Interviewer: The starting design is a 91-residue minibinder against a DUF3201 domain-containing protein from the Asgard group.

Target: MTDLKKFLEENKEKIHDLLNHMWHTIERIAIRLEDKIPDIDLDNSHGNFIELADGWVESYYANPSIGFPYGEIGYSLDGLFCVFSINSTKVDEKLLVKITELFQENESITCQIYGGDDCFTTFYHSKDASDFDELLKSIKKSKENVLQLEINVAAFSEEDVRESFIESIYVLYQFLETNEILEQLPMYEVED

Binder: MRFRFFFSSDFFLFLLERFERDEDLEDFSFTDRLILRVFEETGNEKIVRLFQIAAFVILFDRYENGDNDEEEIEEAIEKAADLAIEELESE

Backbone model:
Amino acid sequence: MTDLKKFLEENKEKIHDLLNHMWHTIERIAIRLEDKIPDIDLDNSHGNFIELADGWVESYYANPSIGFPYGEIGYSLDGLFCVFSINSTKVDEKLLVKITELFQENESITCQIYGGDDCFTTFYHSKDASDFDELLKSIKKSKENVLQLEINVAAFSEEDVRESFIESIYVLYQFLETNEILEQLPMYEVED
Amino acid sequence: MRFRFFFSSDFFLFLLERFERDEDLEDFSFTDRLILRVFEETGNEKIVRLFQIAAFVILFDRYENGDNDEEEIEEAIEKAADLAIEELESE
Repeated sequence: MTDLKKFLEENKEKIHDLLNHMWHTIERIAIRLEDKIPDIDLDNSHGNFIELADGWVESYYANPSIGFPYGEIGYSLDGLFCVFSINSTKVDEKLLVKITELFQENESITCQIYGGDDCFTTFYHSKDASDFDELLKSIKKSKENVLQLEINVAAFSEEDVRESFIESIYVLYQFLETNEILEQLPMYEVED
Repeated sequence: MRFRFFFSSDFFLFLLERFERDEDLEDFSFTDRLILRVFEETGNEKIVRLFQIAAFVILFDRYENGDNDEEEIEEAIEKAADLAIEELESE
């Protein structure tokens, strides 16, 4: 057994506590937003929980999340996130500018757009407008009907950052819903 | 299949693509730079996953137990990256 694997085994209880923290965090956020985003379903939970007694090393990449038809709230190693599925035909420079403006004064939030017809992902960081032209070209080329629009905050952010994040989720939802940009698809699978 | 990334080879490819496009390491976070280093030194996705969990545990300890010295935390994460790189040689 190597020193790295020895460290992980010695910290199995902390890894359990970490996973519980991640799960309870997204559950609280979903409860806070349940009456505001009407399709959030606390029973629509996903993730591979690590069974530390039986080979957690093989399954430790669980990203606990709570899904709904046009979005997902989750906690990954990249941080606490909320993603919405959006209609790609509604994505143009004006939309990207408006999304950037929603969060440009909030240094704790990053914003990204992903998409791909064949599971390609194209992204945009909220504070780097230099990628708008590349992103829009990729979207047009891919001919995807659905894109992912994601906002994130760093893992283990302080309570005031998490509260700001909850408000930002709702602000983004209201913007997307009001402008008829949301796209309802199964969040975890595209089947035909 | 999920739209949101798991920690997978696809995530590494996007991180590597950003690095190749922008070779200025100052634009990457401390943890992202270590992920890139461990992957560059090992070429081993599973070892990178083990490192990331170790780093996340160290960060969670800071969060759970209050403010520890950030330099001590970063040093501990860097040591975990060194251990991950040595993991390849112990096989």

How does it sit?

Designer: All structures and binding changes here are computed, not measured. The binder leans mainly on its helix 3. Its Leu50, Ile53 and Val57 cover target residues including Phe7, Leu8 and Ile15, while its Phe56 and Phe60 meet target Leu18 and Phe156. Salt bridges join binder Asp61 to target Lys14, and binder Arg4 to target Glu150.

Interviewer: The first step puts glutamate in place of Tyr63, a helix 3 residue resting on target Phe156. What happens?

Designer: Computed binding holds level, so the start remains the incumbent, the best design so far. The pose shifts, but glutamate still touches Phe156, suggesting the ring is dispensable.

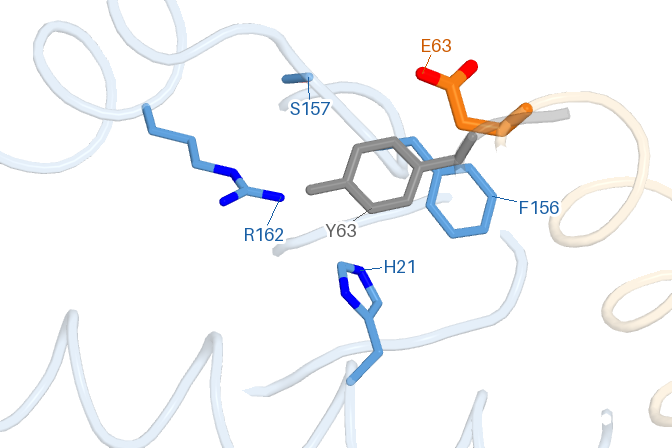
Glutamate (orange) in place of binder Tyr63 (gray), with target His21, Phe156 and Arg162 (blue). Throughout, dashed lines are the polar contacts of just the one model drawn; the text goes by what most predictions agree on, which may be fewer bonds.

Interviewer: And tryptophan in place of Phe56, which sits among target Leu18, Met22, Ser76, Leu77, Ala155 and Phe156?

Designer: That is predicted to boost binding and is carried forward. Tryptophan keeps those neighbours and adds target Tyr75. Its larger ring probably fills this mostly hydrophobic pocket better, although the binder shifts and its Arg4 loses the salt bridge.

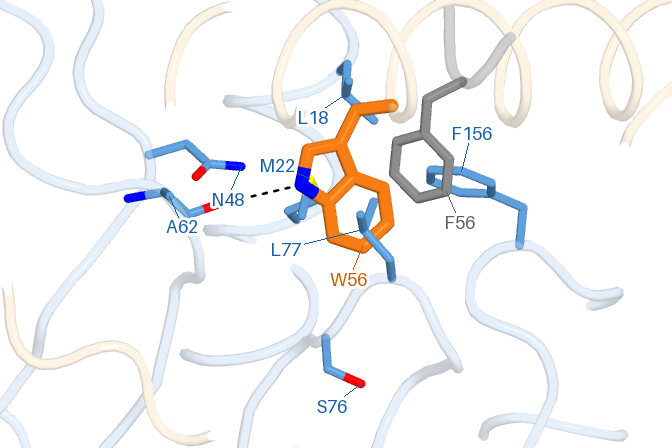
Tryptophan in place of binder Phe56, with target Leu18, Met22, Leu77 and Phe156.

Interviewer: Binder Leu59, also in helix 3, only grazes target Leu77 and Phe156. What about methionine in its place?

Designer: It scores alongside the incumbent, so leucine stays. Methionine lies against target Asp78 and Phe156, but binder Trp56 loses target Tyr75, so gains and losses may cancel.

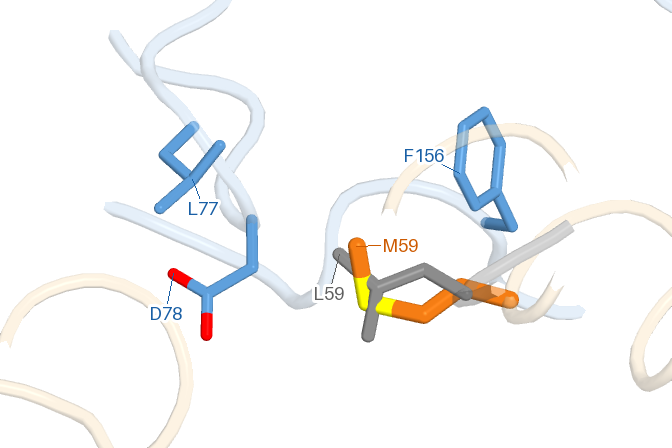
Methionine in place of binder Leu59, with target Leu77, Asp78 and Phe156.

Interviewer: What of serine in place of Phe6, a binder loop residue with no stable target contact?

Designer: Predicted affinity is about the same, and phenylalanine stays. The pose moves, but serine finds no partner either.

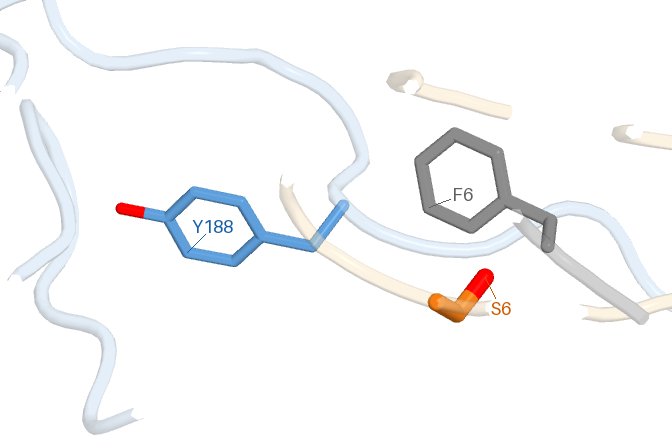
Serine in place of binder Phe6, with target Tyr188.

Interviewer: Binder Tyr63 now touches target Phe156 and Ser157. How does arginine fare in its place?

Designer: The modelled interaction gets far weaker, and the replacement is dropped. Arginine keeps only Phe156, and binder Trp56 loses target Ala155. Since glutamate was tolerated earlier, arginine's charge or length is a likelier cause than the missing ring.

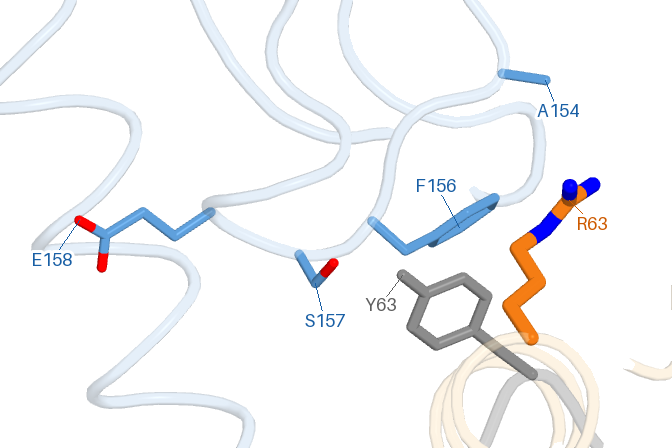
Arginine in place of binder Tyr63, with target Phe156, Ser157 and Glu158.

Interviewer: And glycine in place of Ala84, in binder helix 4, which just brushes target Leu4?

Designer: Computed binding goes down, so alanine stays. Glycine also brushes Leu4, but the pose shifts and binder Trp56 loses target Ala155 and Phe156. Glycine's flexibility may loosen the helix and disturb the interface indirectly.

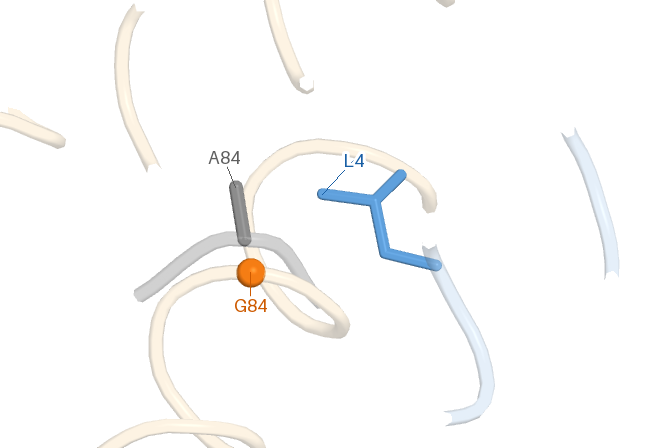
Glycine in place of binder Ala84, with target Leu4 and the old binder overlaid on the new pose.

Interviewer: Binder loop residue Arg2 contacts target Phe81 and forms a salt bridge with target Glu150. What does histidine in its place do?

Designer: The modelled interaction is about as strong, and arginine remains. Histidine meets target Gly116 and hydrogen-bonds to target Asp117, apparently an even trade.

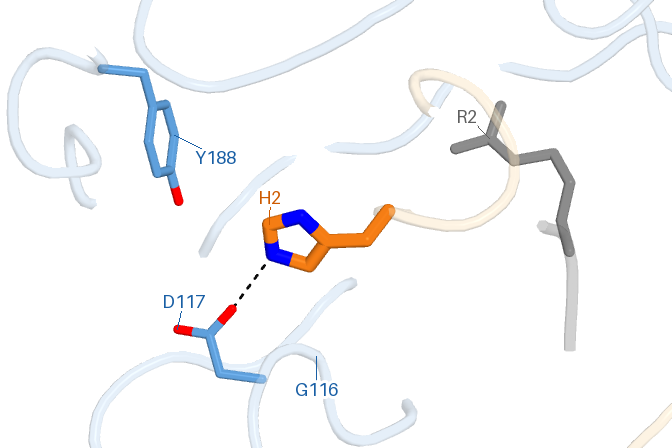
Histidine in place of binder Arg2, with target Gly116 and Asp117 and the old binder overlaid.

Interviewer: What about isoleucine in place of Phe14, in binder helix 1, which has no consistent target partner?

Designer: It scores below the incumbent and is discarded. Isoleucine reaches target Phe120, while the shifted binder gains some helix 3 contacts and loses the one between its Ala55 and target Leu77. The contacts don't clearly explain the decline.

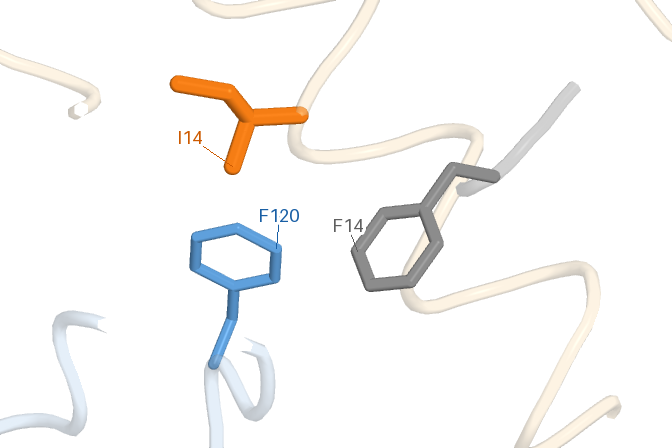
Isoleucine in place of binder Phe14, with target Phe120 and the old binder overlaid.

Interviewer: And arginine in place of Ser8, a binder loop residue also without a lasting contact?

Designer: Predicted affinity is higher, making this the incumbent. Arginine forms salt bridges with target Asp78 and Glu150, lies against target Phe81 and hydrogen-bonds to target Ser76, while its backbone bonds to target Glu72. In the shifted pose, binder Ser9 also engages target Asn63. A long, positive side chain plausibly reaches acidic groups that serine cannot, anchoring the loop.

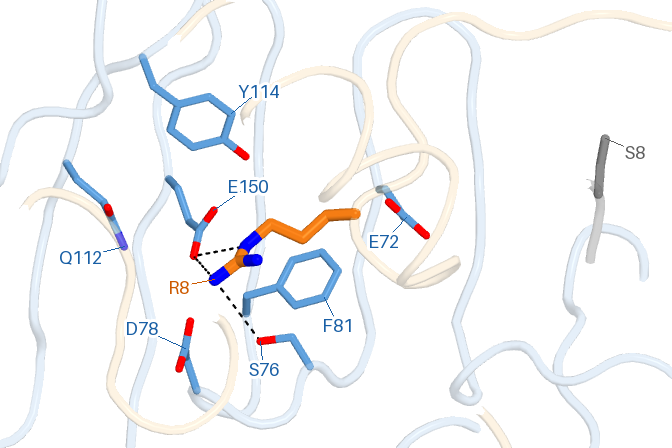
Arginine in place of binder Ser8, with target Glu72, Asp78, Phe81 and Glu150 and the old binder overlaid.

Interviewer: Binder Lys46, in helix 3, makes a salt bridge with target Glu58. What happens with arginine in its place?

Designer: Computed binding hardly moves, so lysine stays. Arginine loses the bridge and merely skims the target's own Trp56 and Val57, suggesting that bridge contributes little.

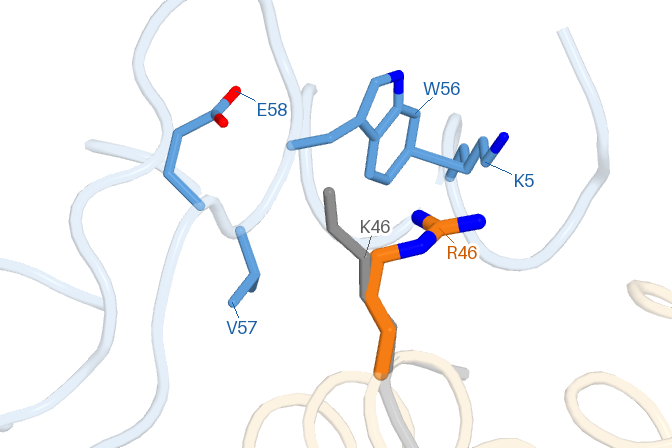
Arginine in place of binder Lys46, with target Trp56, Val57 and Glu58.

Interviewer: How about alanine in place of Asp10, which rests on target Ala62 from the binder's loop?

Designer: That is predicted to diminish binding, and aspartate is retained. Alanine has no stable contact, and binder Ser9 loses its packing and backbone-to-backbone hydrogen bond with target Asn63. Aspartate may hold the loop in shape just before helix 1.

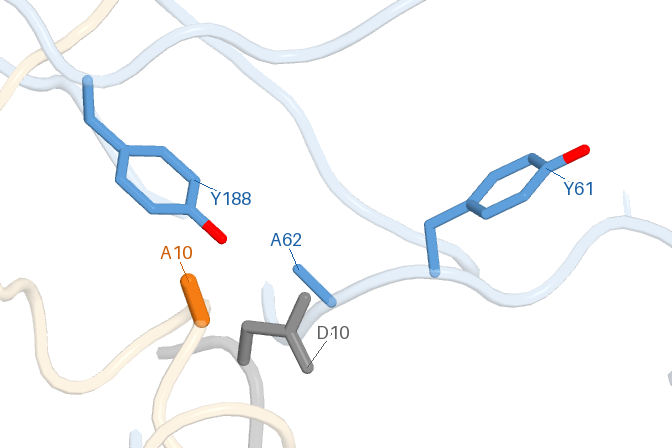
Alanine in place of binder Asp10, with target Tyr61 and Ala62.

Interviewer: And glutamine in place of Phe11, in binder helix 1, which makes no persistent target contact?

Designer: The modelled interaction gets stronger, and this becomes the incumbent. Glutamine settles against target Ser76 and Leu77 and hydrogen-bonds to the latter's backbone. Its amide probably helps by supplying a bond that a phenyl ring cannot. Binder Arg2 also gains a backbone bond with target Glu189.

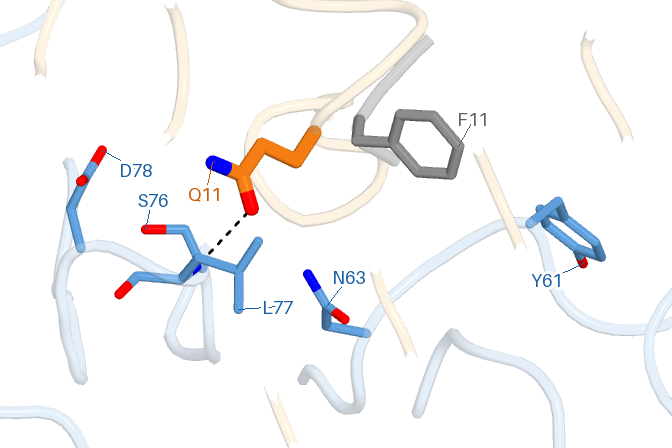
Glutamine in place of binder Phe11, with target Ser76, Leu77 and Asp78.

Interviewer: Binder Lys46 now only grazes target Glu58. What does arginine in its place do in this setting?

Designer: Predicted affinity is essentially unchanged, and lysine again stays. Arginine sits near target Lys5, another positive charge, and finds no acidic partner.

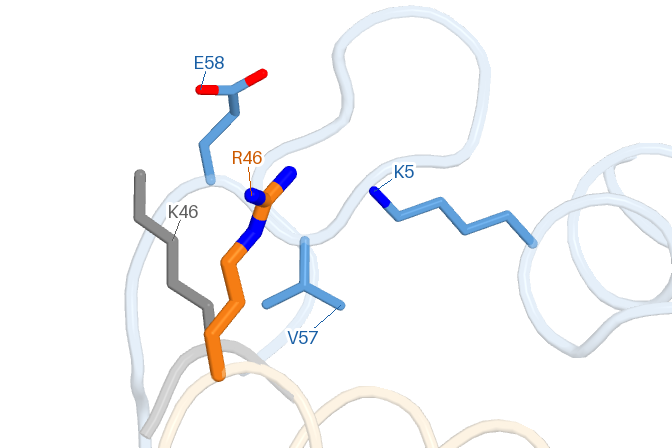
Arginine in place of binder Lys46, with target Lys5 and Glu58.

Interviewer: What about glycine in place of Phe5, a binder loop residue with no regular partner on the target?

Designer: This step scores level with the incumbent and isn't kept. Glycine makes only glancing contact with target Tyr188, and the ring seems to add little.

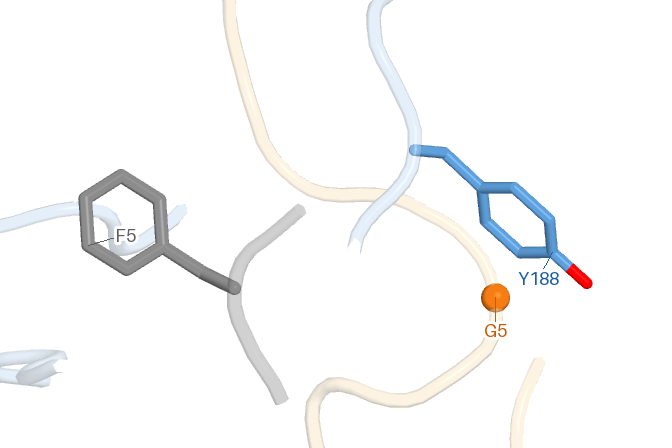
Glycine in place of binder Phe5, with target Tyr188 and the old binder overlaid.

Interviewer: Binder Met1 touches target Glu189 and hydrogen-bonds to it through its own backbone. And with arginine in its place?

Designer: Computed binding is much the same, so methionine remains. Arginine forms a salt bridge with target Asp192, perhaps offset by binder Arg2 losing its backbone bond to Glu189.

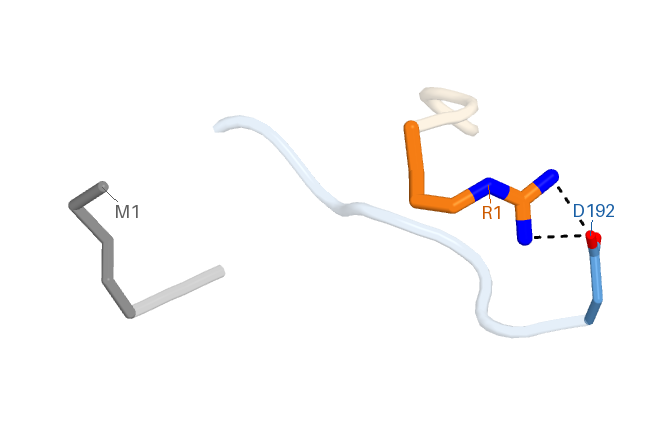
Arginine in place of binder Met1, with target Asp192 and the old binder overlaid.

Interviewer: What of alanine in place of Arg2, which now lies against target Tyr188 and Glu189 and makes that backbone bond?

Designer: The modelled interaction neither gains nor loses much, and the incumbent stands. Alanine holds none of those contacts, which suggests they are dispensable, though binder Phe5 does pick up target Pro186.

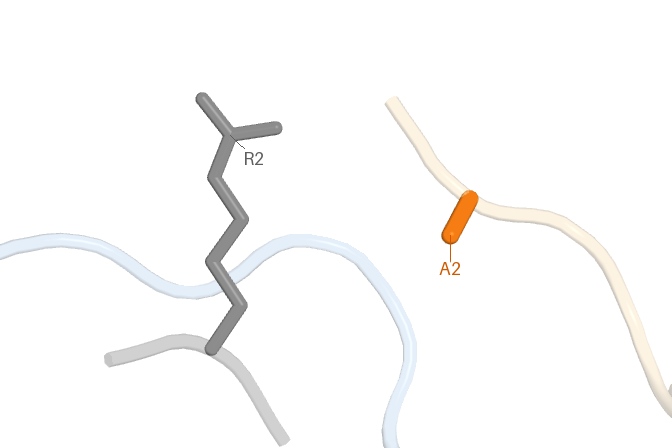
Alanine in place of binder Arg2, with the old binder overlaid and no target residue near enough to draw.

Interviewer: Which design is best overall?

Designer: The one with tryptophan in place of Phe56, arginine in place of Ser8 and glutamine in place of Phe11. Its predicted binding is far above the start's, and its interface is modelled with confidence.

Final design: MRFRFFFRSDQFLFLLERFERDEDLEDFSFTDRLILRVFEETGNEKIVRLFQIAAWVILFDRYENGDNDEEEIEEAIEKAADLAIEELESE

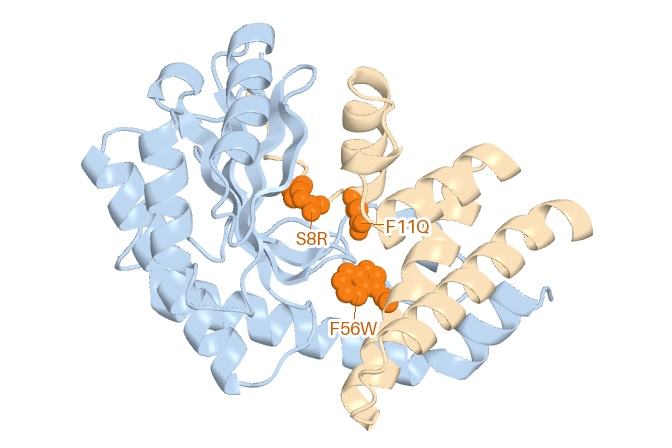
The final complex, with the target pale blue, the binder pale orange and the changed side chains as orange spheres.

Interviewer: So what does this target want from a binder?

Designer: The predictions favor a hydrophobic face on helix 3, with a large aromatic at binder position 56 filling the pocket around target Leu18, Met22, Leu77 and Phe156. Binder Ile53, Val57 and Phe60 extend that face, though no step tests them.

They also favor a polar anchor: a long, positive side chain at binder position 8 near target Glu150, a hydrogen-bonding amide at 11 for the backbone of target Leu77, and aspartate at 10, which seems to support binder Ser9 against target Asn63.

They disfavor arginine at binder position 63 most strongly, along with glycine at 84, isoleucine at 14 and alanine at 10. The replacements at 1, 2, 5, 6, 46 and 59 make little computed difference, so a new contact alone is no guarantee of higher predicted affinity.